Scientist: The target is the nucleotide modification associated domain-containing protein from the DPANN group.

Target sequence: MNEPLMEAIADEVKELLKEKNKSYGDGNITSIGKQGILIRLQEKVERLKNMIEKDIDDKESREDSWKDIIGYGIIGTMVERGGWE

Starting binder: SRQEQAEEFAFKVLKNVFADVNFDALKKARESDEPDDDVLDEALERLEDDYRFVMEKVAEVFGIEFSDEFKNDTVNKGKALFEAEFRYKISQ

In silico complex, binder last:
Amino acid sequence: MNEPLMEAIADEVKELLKEKNKSYGDGNITSIGKQGILIRLQEKVERLKNMIEKDIDDKESREDSWKDIIGYGIIGTMVERGGWE
Amino acid sequence: SRQEQAEEFAFKVLKNVFADVNFDALKKARESDEPDDDVLDEALERLEDDYRFVMEKVAEVFGIEFSDEFKNDTVNKGKALFEAEFRYKISQ
Repeated sequence: MNEPLMEAIADEVKELLKEKNKSYGDGNITSIGKQGILIRLQEKVERLKNMIEKDIDDKESREDSWKDIIGYGIIGTMVERGGWE
Repeated sequence: SRQEQAEEFAFKVLKNVFADVNFDALKKARESDEPDDDVLDEALERLEDDYRFVMEKVAEVFGIEFSDEFKNDTVNKGKALFEAEFRYKISQ
């Protein structure tokens, strides 16, 4: 495994979540719970699946989808631990 | 009722969908040298797809169905709010 690359991607997702948290006001993650987080995750997966199946040549959009999926995985884990807020 | 609970939950998840829209990026794309009609239309189509996906999944979770009227009205209100927010952003 390329650990430096893995660590860099993890750091990018951390910063993305911190920035998104500033925007989540009344749309706060806690209000939708793990069921709402799962639905949002399903949406991101479906979008990525569609891009892969249609062979859409847009690496940046696929990377954004991958990072969003990682982010919702972190959020879901935090909610399971009771630690989002 | 289960119907009312499903609607309330859908609105909460859809609020999260809307909160993820990057209006600053849309503003920058509009203000570039590129044609901006496609960018706005694509963003609105994505918003509608996201809204309909969420409502479908919420209906599954609660074991109910949303009427076509409810789904269309919810999407139209979301698009109207999107357009209002976009106009506000480009006015600054």

Colleague: All structures and binding outcomes here are computed, not measured.

Scientist: What verdict do the predictions give the binder substitutions F9→H/D20→Y?

Colleague: Very unfavourable; predicted binding drops sharply. In helix 1, D20 forms salt bridges with target K20 and R40 and hydrogen bonds with target Y24 and Y72. Uncharged tyrosine only rests against K20 and Y72, while H9 loosens phenylalanine's packing on target I32, Q35 and G36. Either loss could matter.

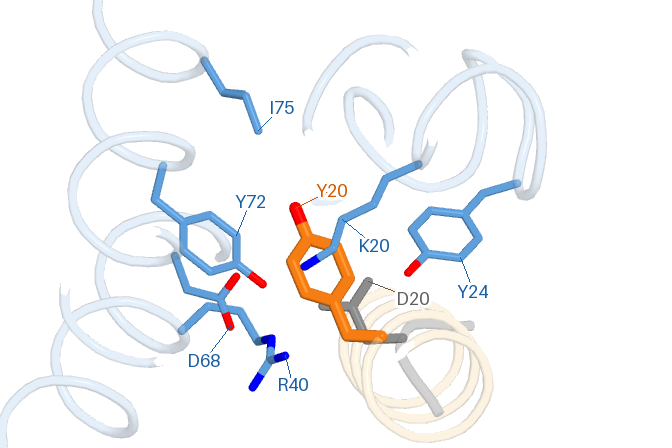
D20→Y near target K20, Y24, R40 and Y72, with the old side chain gray, the new one orange and target residues blue. These views use one predicted model apiece and draw its polar contacts as dashes; the text goes by what most predictions agree on, which may be fewer bonds.

Scientist: Tell me whether F9→L/F62→Y leaves predicted binding better or worse.

Colleague: Neither; it looks about equal, so the parent stays. The smaller leucine only grazes target I32 and Q35, which seems tolerable here. Position 62, in helix 2, has no lasting target contact with either ring.

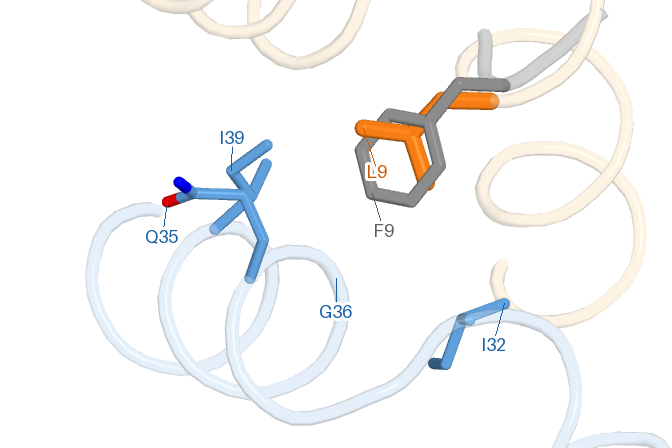
F9→L beside target I32, Q35 and G36.

Scientist: Would A19→N/V61→L disrupt binding in the model?

Colleague: No, it enhances predicted binding, and this design becomes the parent. Position 19 in helix 1 still packs on target Y24, and position 61 in helix 2 on target Q35. Binder F23 gains contacts with target E19, K20 and S23, though F9 leaves target G36. The larger side chains may seat the binder better, but their contributions can't be separated.

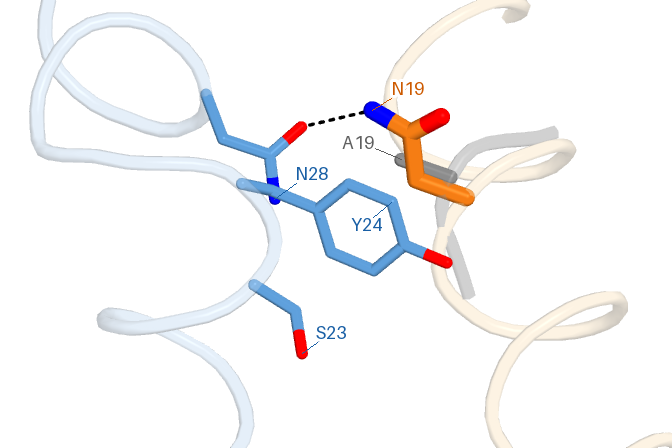
A19→N beside target S23, Y24 and N28.

Scientist: True or false: D20→P/F23→I makes a weaker predicted binder.

Colleague: True, much weaker. Proline forfeits D20's salt bridges, which in this parent reach target K20, R40 and K44, and may distort helix 1. F23 lies across target L16, E19, K20, S23 and Y24, whereas isoleucine reaches only K20. The whole binder shifts position.

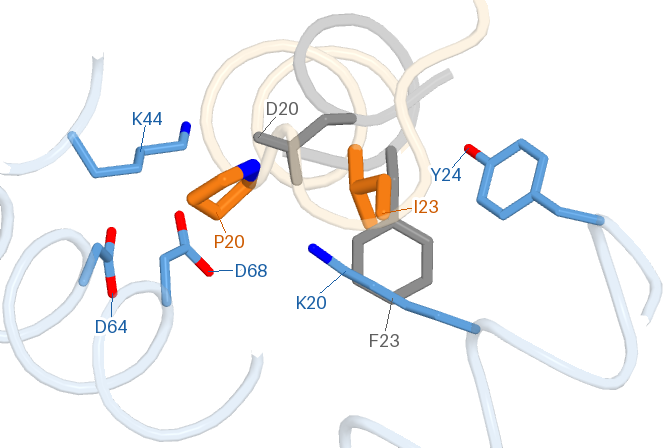
D20→P/F23→I near target K20, Y24 and D68, with the old binder laid onto the new pose.

Scientist: Would one anticipate D20→N/K57→R binding less well than the parent in the model?

Colleague: Yes, far weaker binding is predicted. Asparagine matches aspartate in size but lacks its charge, so the salt bridges give way to a hydrogen bond with target K20. Binder F23 also loses contacts. In helix 2, R57 packs on target I39 as lysine does, leaving the missing charge the likelier cause.

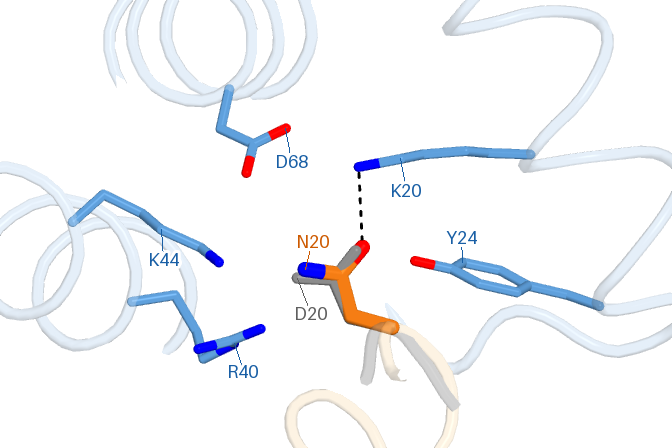
D20→N near target K20, R40 and K44.

Scientist: What is the predicted verdict on D20→E/D50→N?

Colleague: Favourable; modelled binding goes up, and this is the new parent. The longer glutamate gives up target K20 but still bridges to R40 and K44, and adds a hydrogen bond to target Y72. In helix 2, N50 trades aspartate's salt bridge with target R47 for a hydrogen bond to R40, and no longer sets a negative charge against target E43. Both may help.

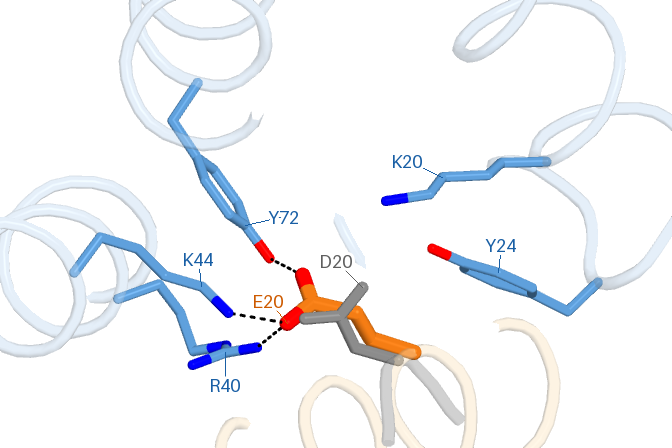
D20→E among target K20, R40, K44 and Y72.

Scientist: Does F23→V/V54→L come out better or worse than the parent?

Colleague: Much worse, by prediction. Valine retains only target S23 from the ring's broad footprint, and binder E20 loses its bond to target Y72. L54, in helix 2, packs on target I39, R40 and E43 where valine just brushes I39, but that extra contact doesn't rescue the design.

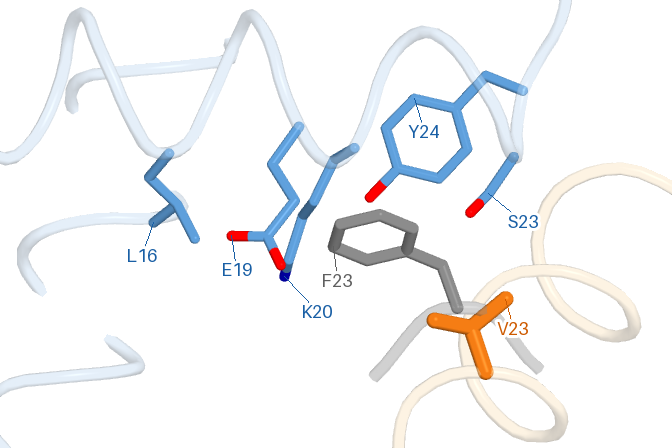
F23→V facing target L16, K20, S23 and Y24.

Scientist: Is V13→A/L61→V expected to disrupt binding?

Colleague: Yes, severely in the prediction, which finds no reliable placement for the binder. In the parent, V13 of helix 1 packs on target I32 and R40, and L61 on target Q35. The starting design docks with V61, so I suspect alanine is too small at 13.

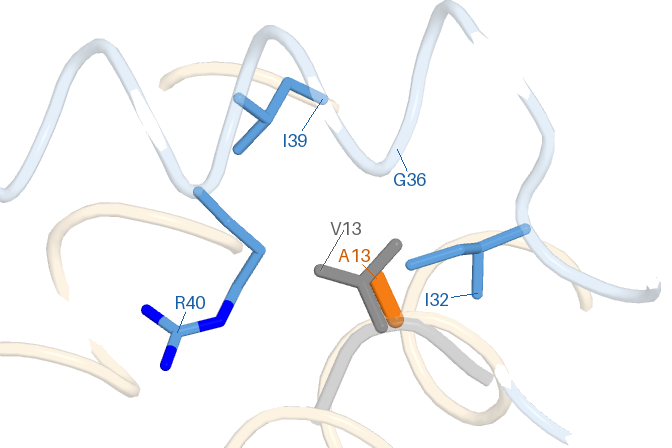
V13→A near target I32 and R40, with the variant laid onto the earlier design's pose.

Scientist: True or false: K12→I/K27→R weakens modelled binding.

Colleague: True, it is predicted to be weaker. Both sit in helix 1. I12 keeps lysine's backbone hydrogen bond to target N28 and its packing on S31, and adds I32. However, R27 lacks K27's salt bridge with target E19 despite the same charge, and nearby binder F23 loses contacts. Those losses may outweigh the gain.

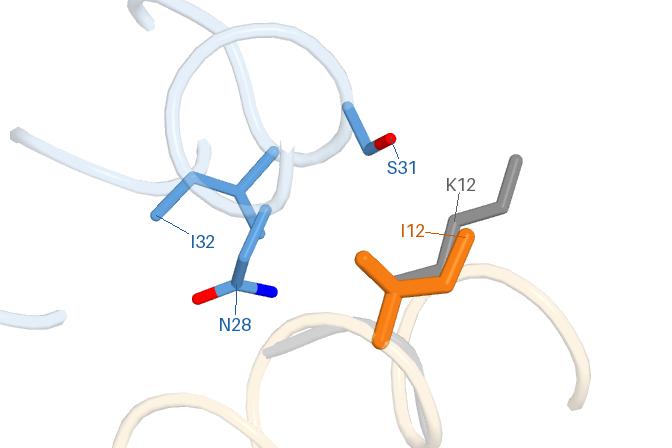
K12→I beside target N28, S31 and I32.

Scientist: Should one expect V13→A/E20→A to bind less well?

Colleague: Yes, far weaker binding is predicted, and the docking is too uncertain to read contacts from. Alanine offers neither valine's bulk against target I32 nor glutamate's charge for target R40 and K44, so two anchors probably go at once.

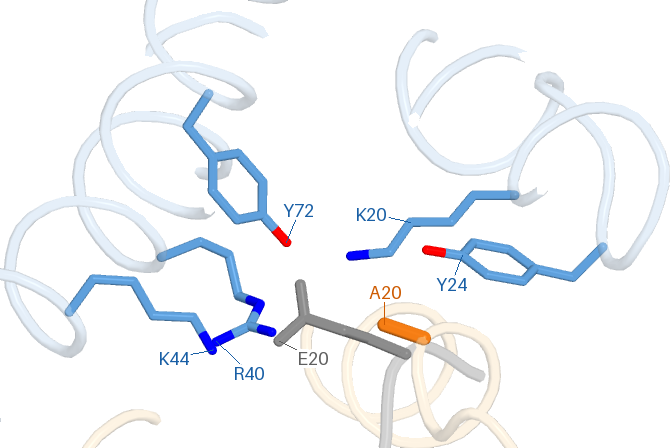
E20→A near target R40, K44 and Y72, with the variant laid onto the earlier design's pose.

Scientist: How would you judge E42→D/L61→I?

Colleague: Unfavourable; predicted binding goes down. Position 42, in helix 2, makes no persistent target contact either way. I61 keeps leucine's packing on target Q35 and adds I39, yet distant binder F23 loses target E19, K20 and S23. The local contacts don't explain this result.

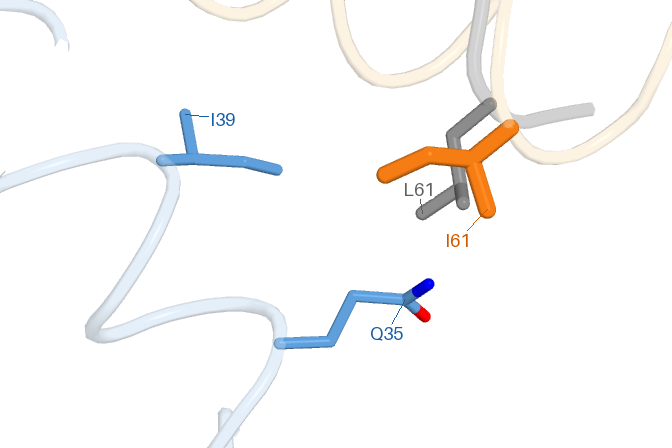
L61→I beside target Q35 and I39.

Scientist: Tell me whether N50→Y/F53→Q improves or worsens predicted binding.

Colleague: It worsens it. Tyrosine still packs on target E43 but drops asparagine's hydrogen bond to target R40. A turn along helix 2, F53 covers target Q42, E43 and E46, while glutamine meets only E43. Either the lost bond or the lost ring could be responsible.

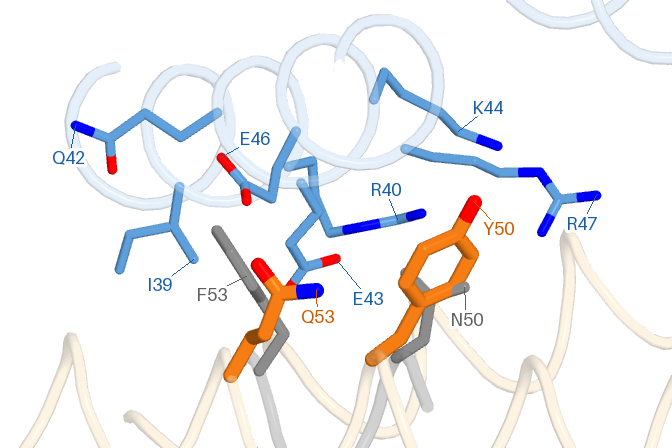
N50→Y/F53→Q facing target R40, Q42, E43 and E46.

Scientist: Would R46→E/N50→I disrupt the modelled binding?

Colleague: Yes, predicted binding suffers. R46, in helix 2, bridges to target E43 despite lying near the positive K44 and R47. Glutamate pairs with R47 instead, which looks sensible, but the E43 bridge goes. Nonpolar I50 also cannot hydrogen-bond to target R40, so the cause is ambiguous.

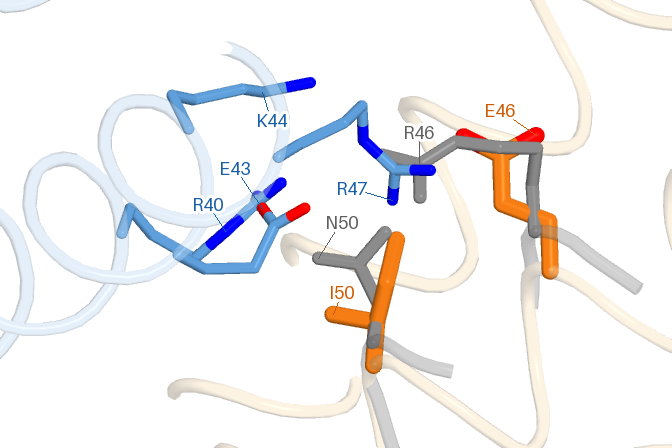
R46→E/N50→I facing target R40, E43 and R47.

Scientist: True or false: R46→P/F53→E lowers predicted affinity.

Colleague: True, and by a lot. Proline loses the bridge to target E43, scarcely reaches R47 and may kink helix 2. E53 packs only on target E43, bringing a negative charge to an acidic patch. Binder N50 also loses its bond to target R40.

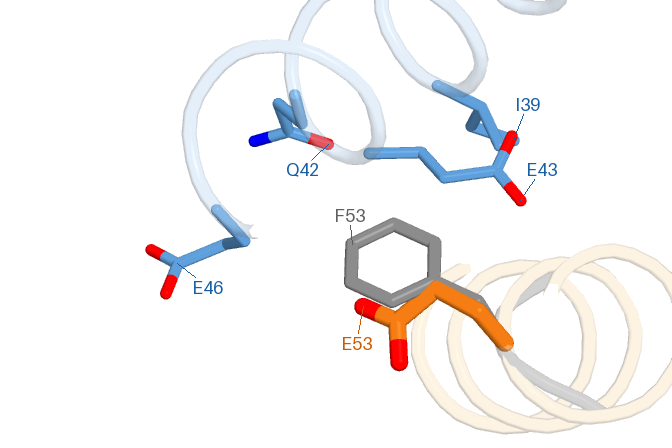
F53→E beside target Q42, E43 and E46.

Scientist: Is F9→L/R46→K predicted to bind less well than the parent?

Colleague: Yes, predicted binding is much weaker. Lysine stays near the like-charged target R47 without arginine's packing there or its bridge to target E43. L9 again only skims target I32 and Q35. Since an earlier parent tolerates L9, K46 is the likelier cause.

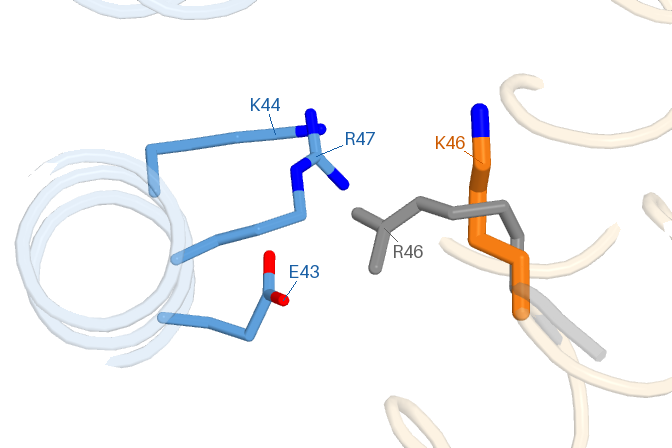
R46→K near target E43, K44 and R47.

Scientist: What is your verdict on N19→A/F53→V?

Colleague: Strongly unfavourable; predicted binding plunges. Alanine makes only glancing contact with target Y24, where asparagine packs. Valine keeps target E43 but not Q42 or E46, and binder N50 switches its hydrogen bond from target R40 to E43. Both side chains may be too small.

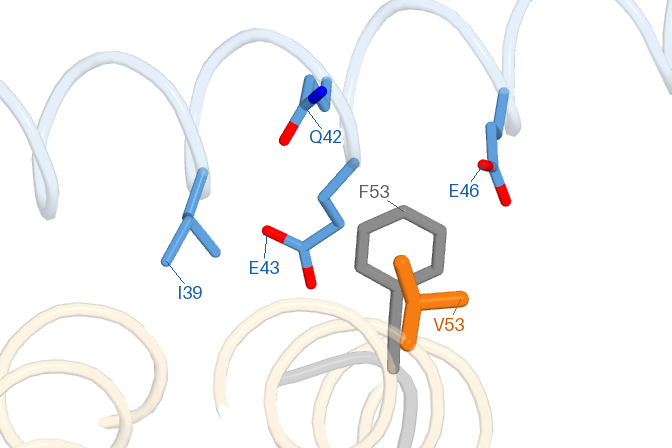
F53→V beside target Q42, E43 and E46.

Scientist: Is E20→W/R46→D predicted to bind better or worse?

Colleague: Far worse. Tryptophan packs on target K20, D68, Y72 and I75, but sacrifices glutamate's bridges to R40 and K44. D46 pairs with target R47 while facing the like-charged E43. As with tyrosine at 20, aromatic bulk seems a poor replacement for charge, though D46 may contribute.

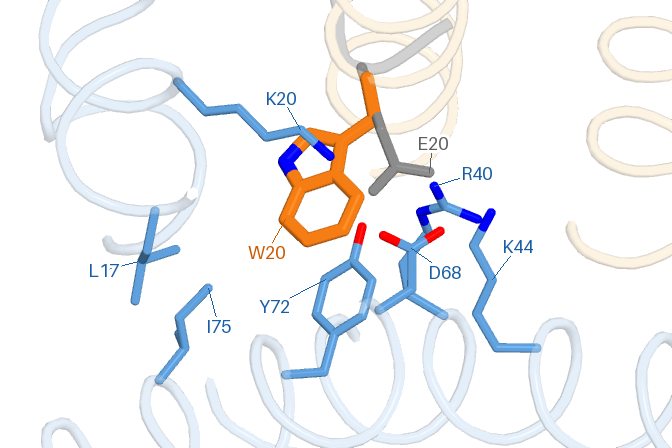
E20→W among target K20, R40, K44, D68 and Y72.

Scientist: Would K15→I/F23→L disrupt predicted binding?

Colleague: Yes, modelled binding falls. Position 15, in helix 1, hardly meets target N28 with either residue. Leucine holds target K20 and Y24 but releases L16, E19 and S23, again suggesting that this surface suits a broad ring.

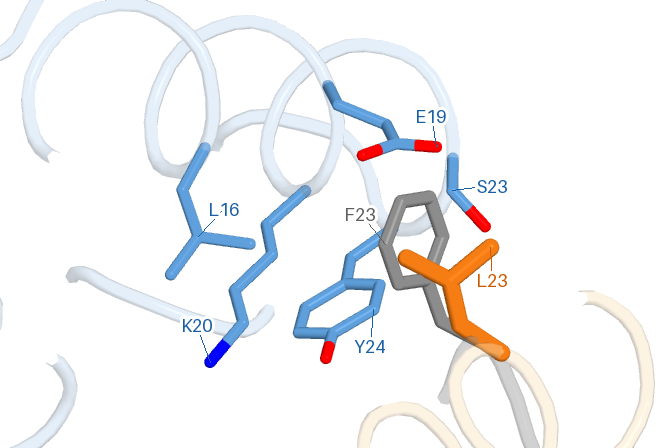
F23→L facing target L16, E19, K20, S23 and Y24.

Scientist: Which design is best overall?

Colleague: The one carrying A19→N/D20→E/D50→N/V61→L. It is predicted to bind far better than the start, with a confidently modelled interface.

Final binder: SRQEQAEEFAFKVLKNVFNEVNFDALKKARESDEPDDDVLDEALERLEDNYRFVMEKVAELFGIEFSDEFKNDTVNKGKALFEAEFRYKISQ

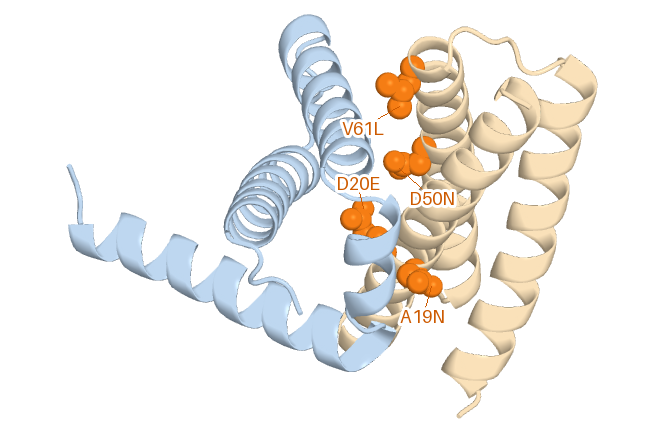
The final complex, with the target pale blue, the binder pale orange and side chains that differ from the start as orange spheres.

Scientist: What does this target want from a binder?

Colleague: On binder helix 1, the predictions favour a negative charge at 20 for target R40 and K44, with glutamate in the best design. They also favour valine's bulk at 13 against target I32 and phenylalanine at 23 across the patch from target L16 to Y24. In support, N16 hydrogen-bonds to target R40 and Y72, N19 packs on target Y24, and K27 pairs with target E19.

On helix 2, they favour arginine at 46 for target E43, asparagine at 50 for target R40, phenylalanine at 53 over target Q42, E43 and E46, and leucine at 61 on target Q35.

Substitutions come in pairs, so each preference is an inference. Still, the predictions argue against neutralising position 20, shrinking 13, replacing the rings at 23 and 53, putting proline in these helices, or assuming that lysine and arginine are interchangeable.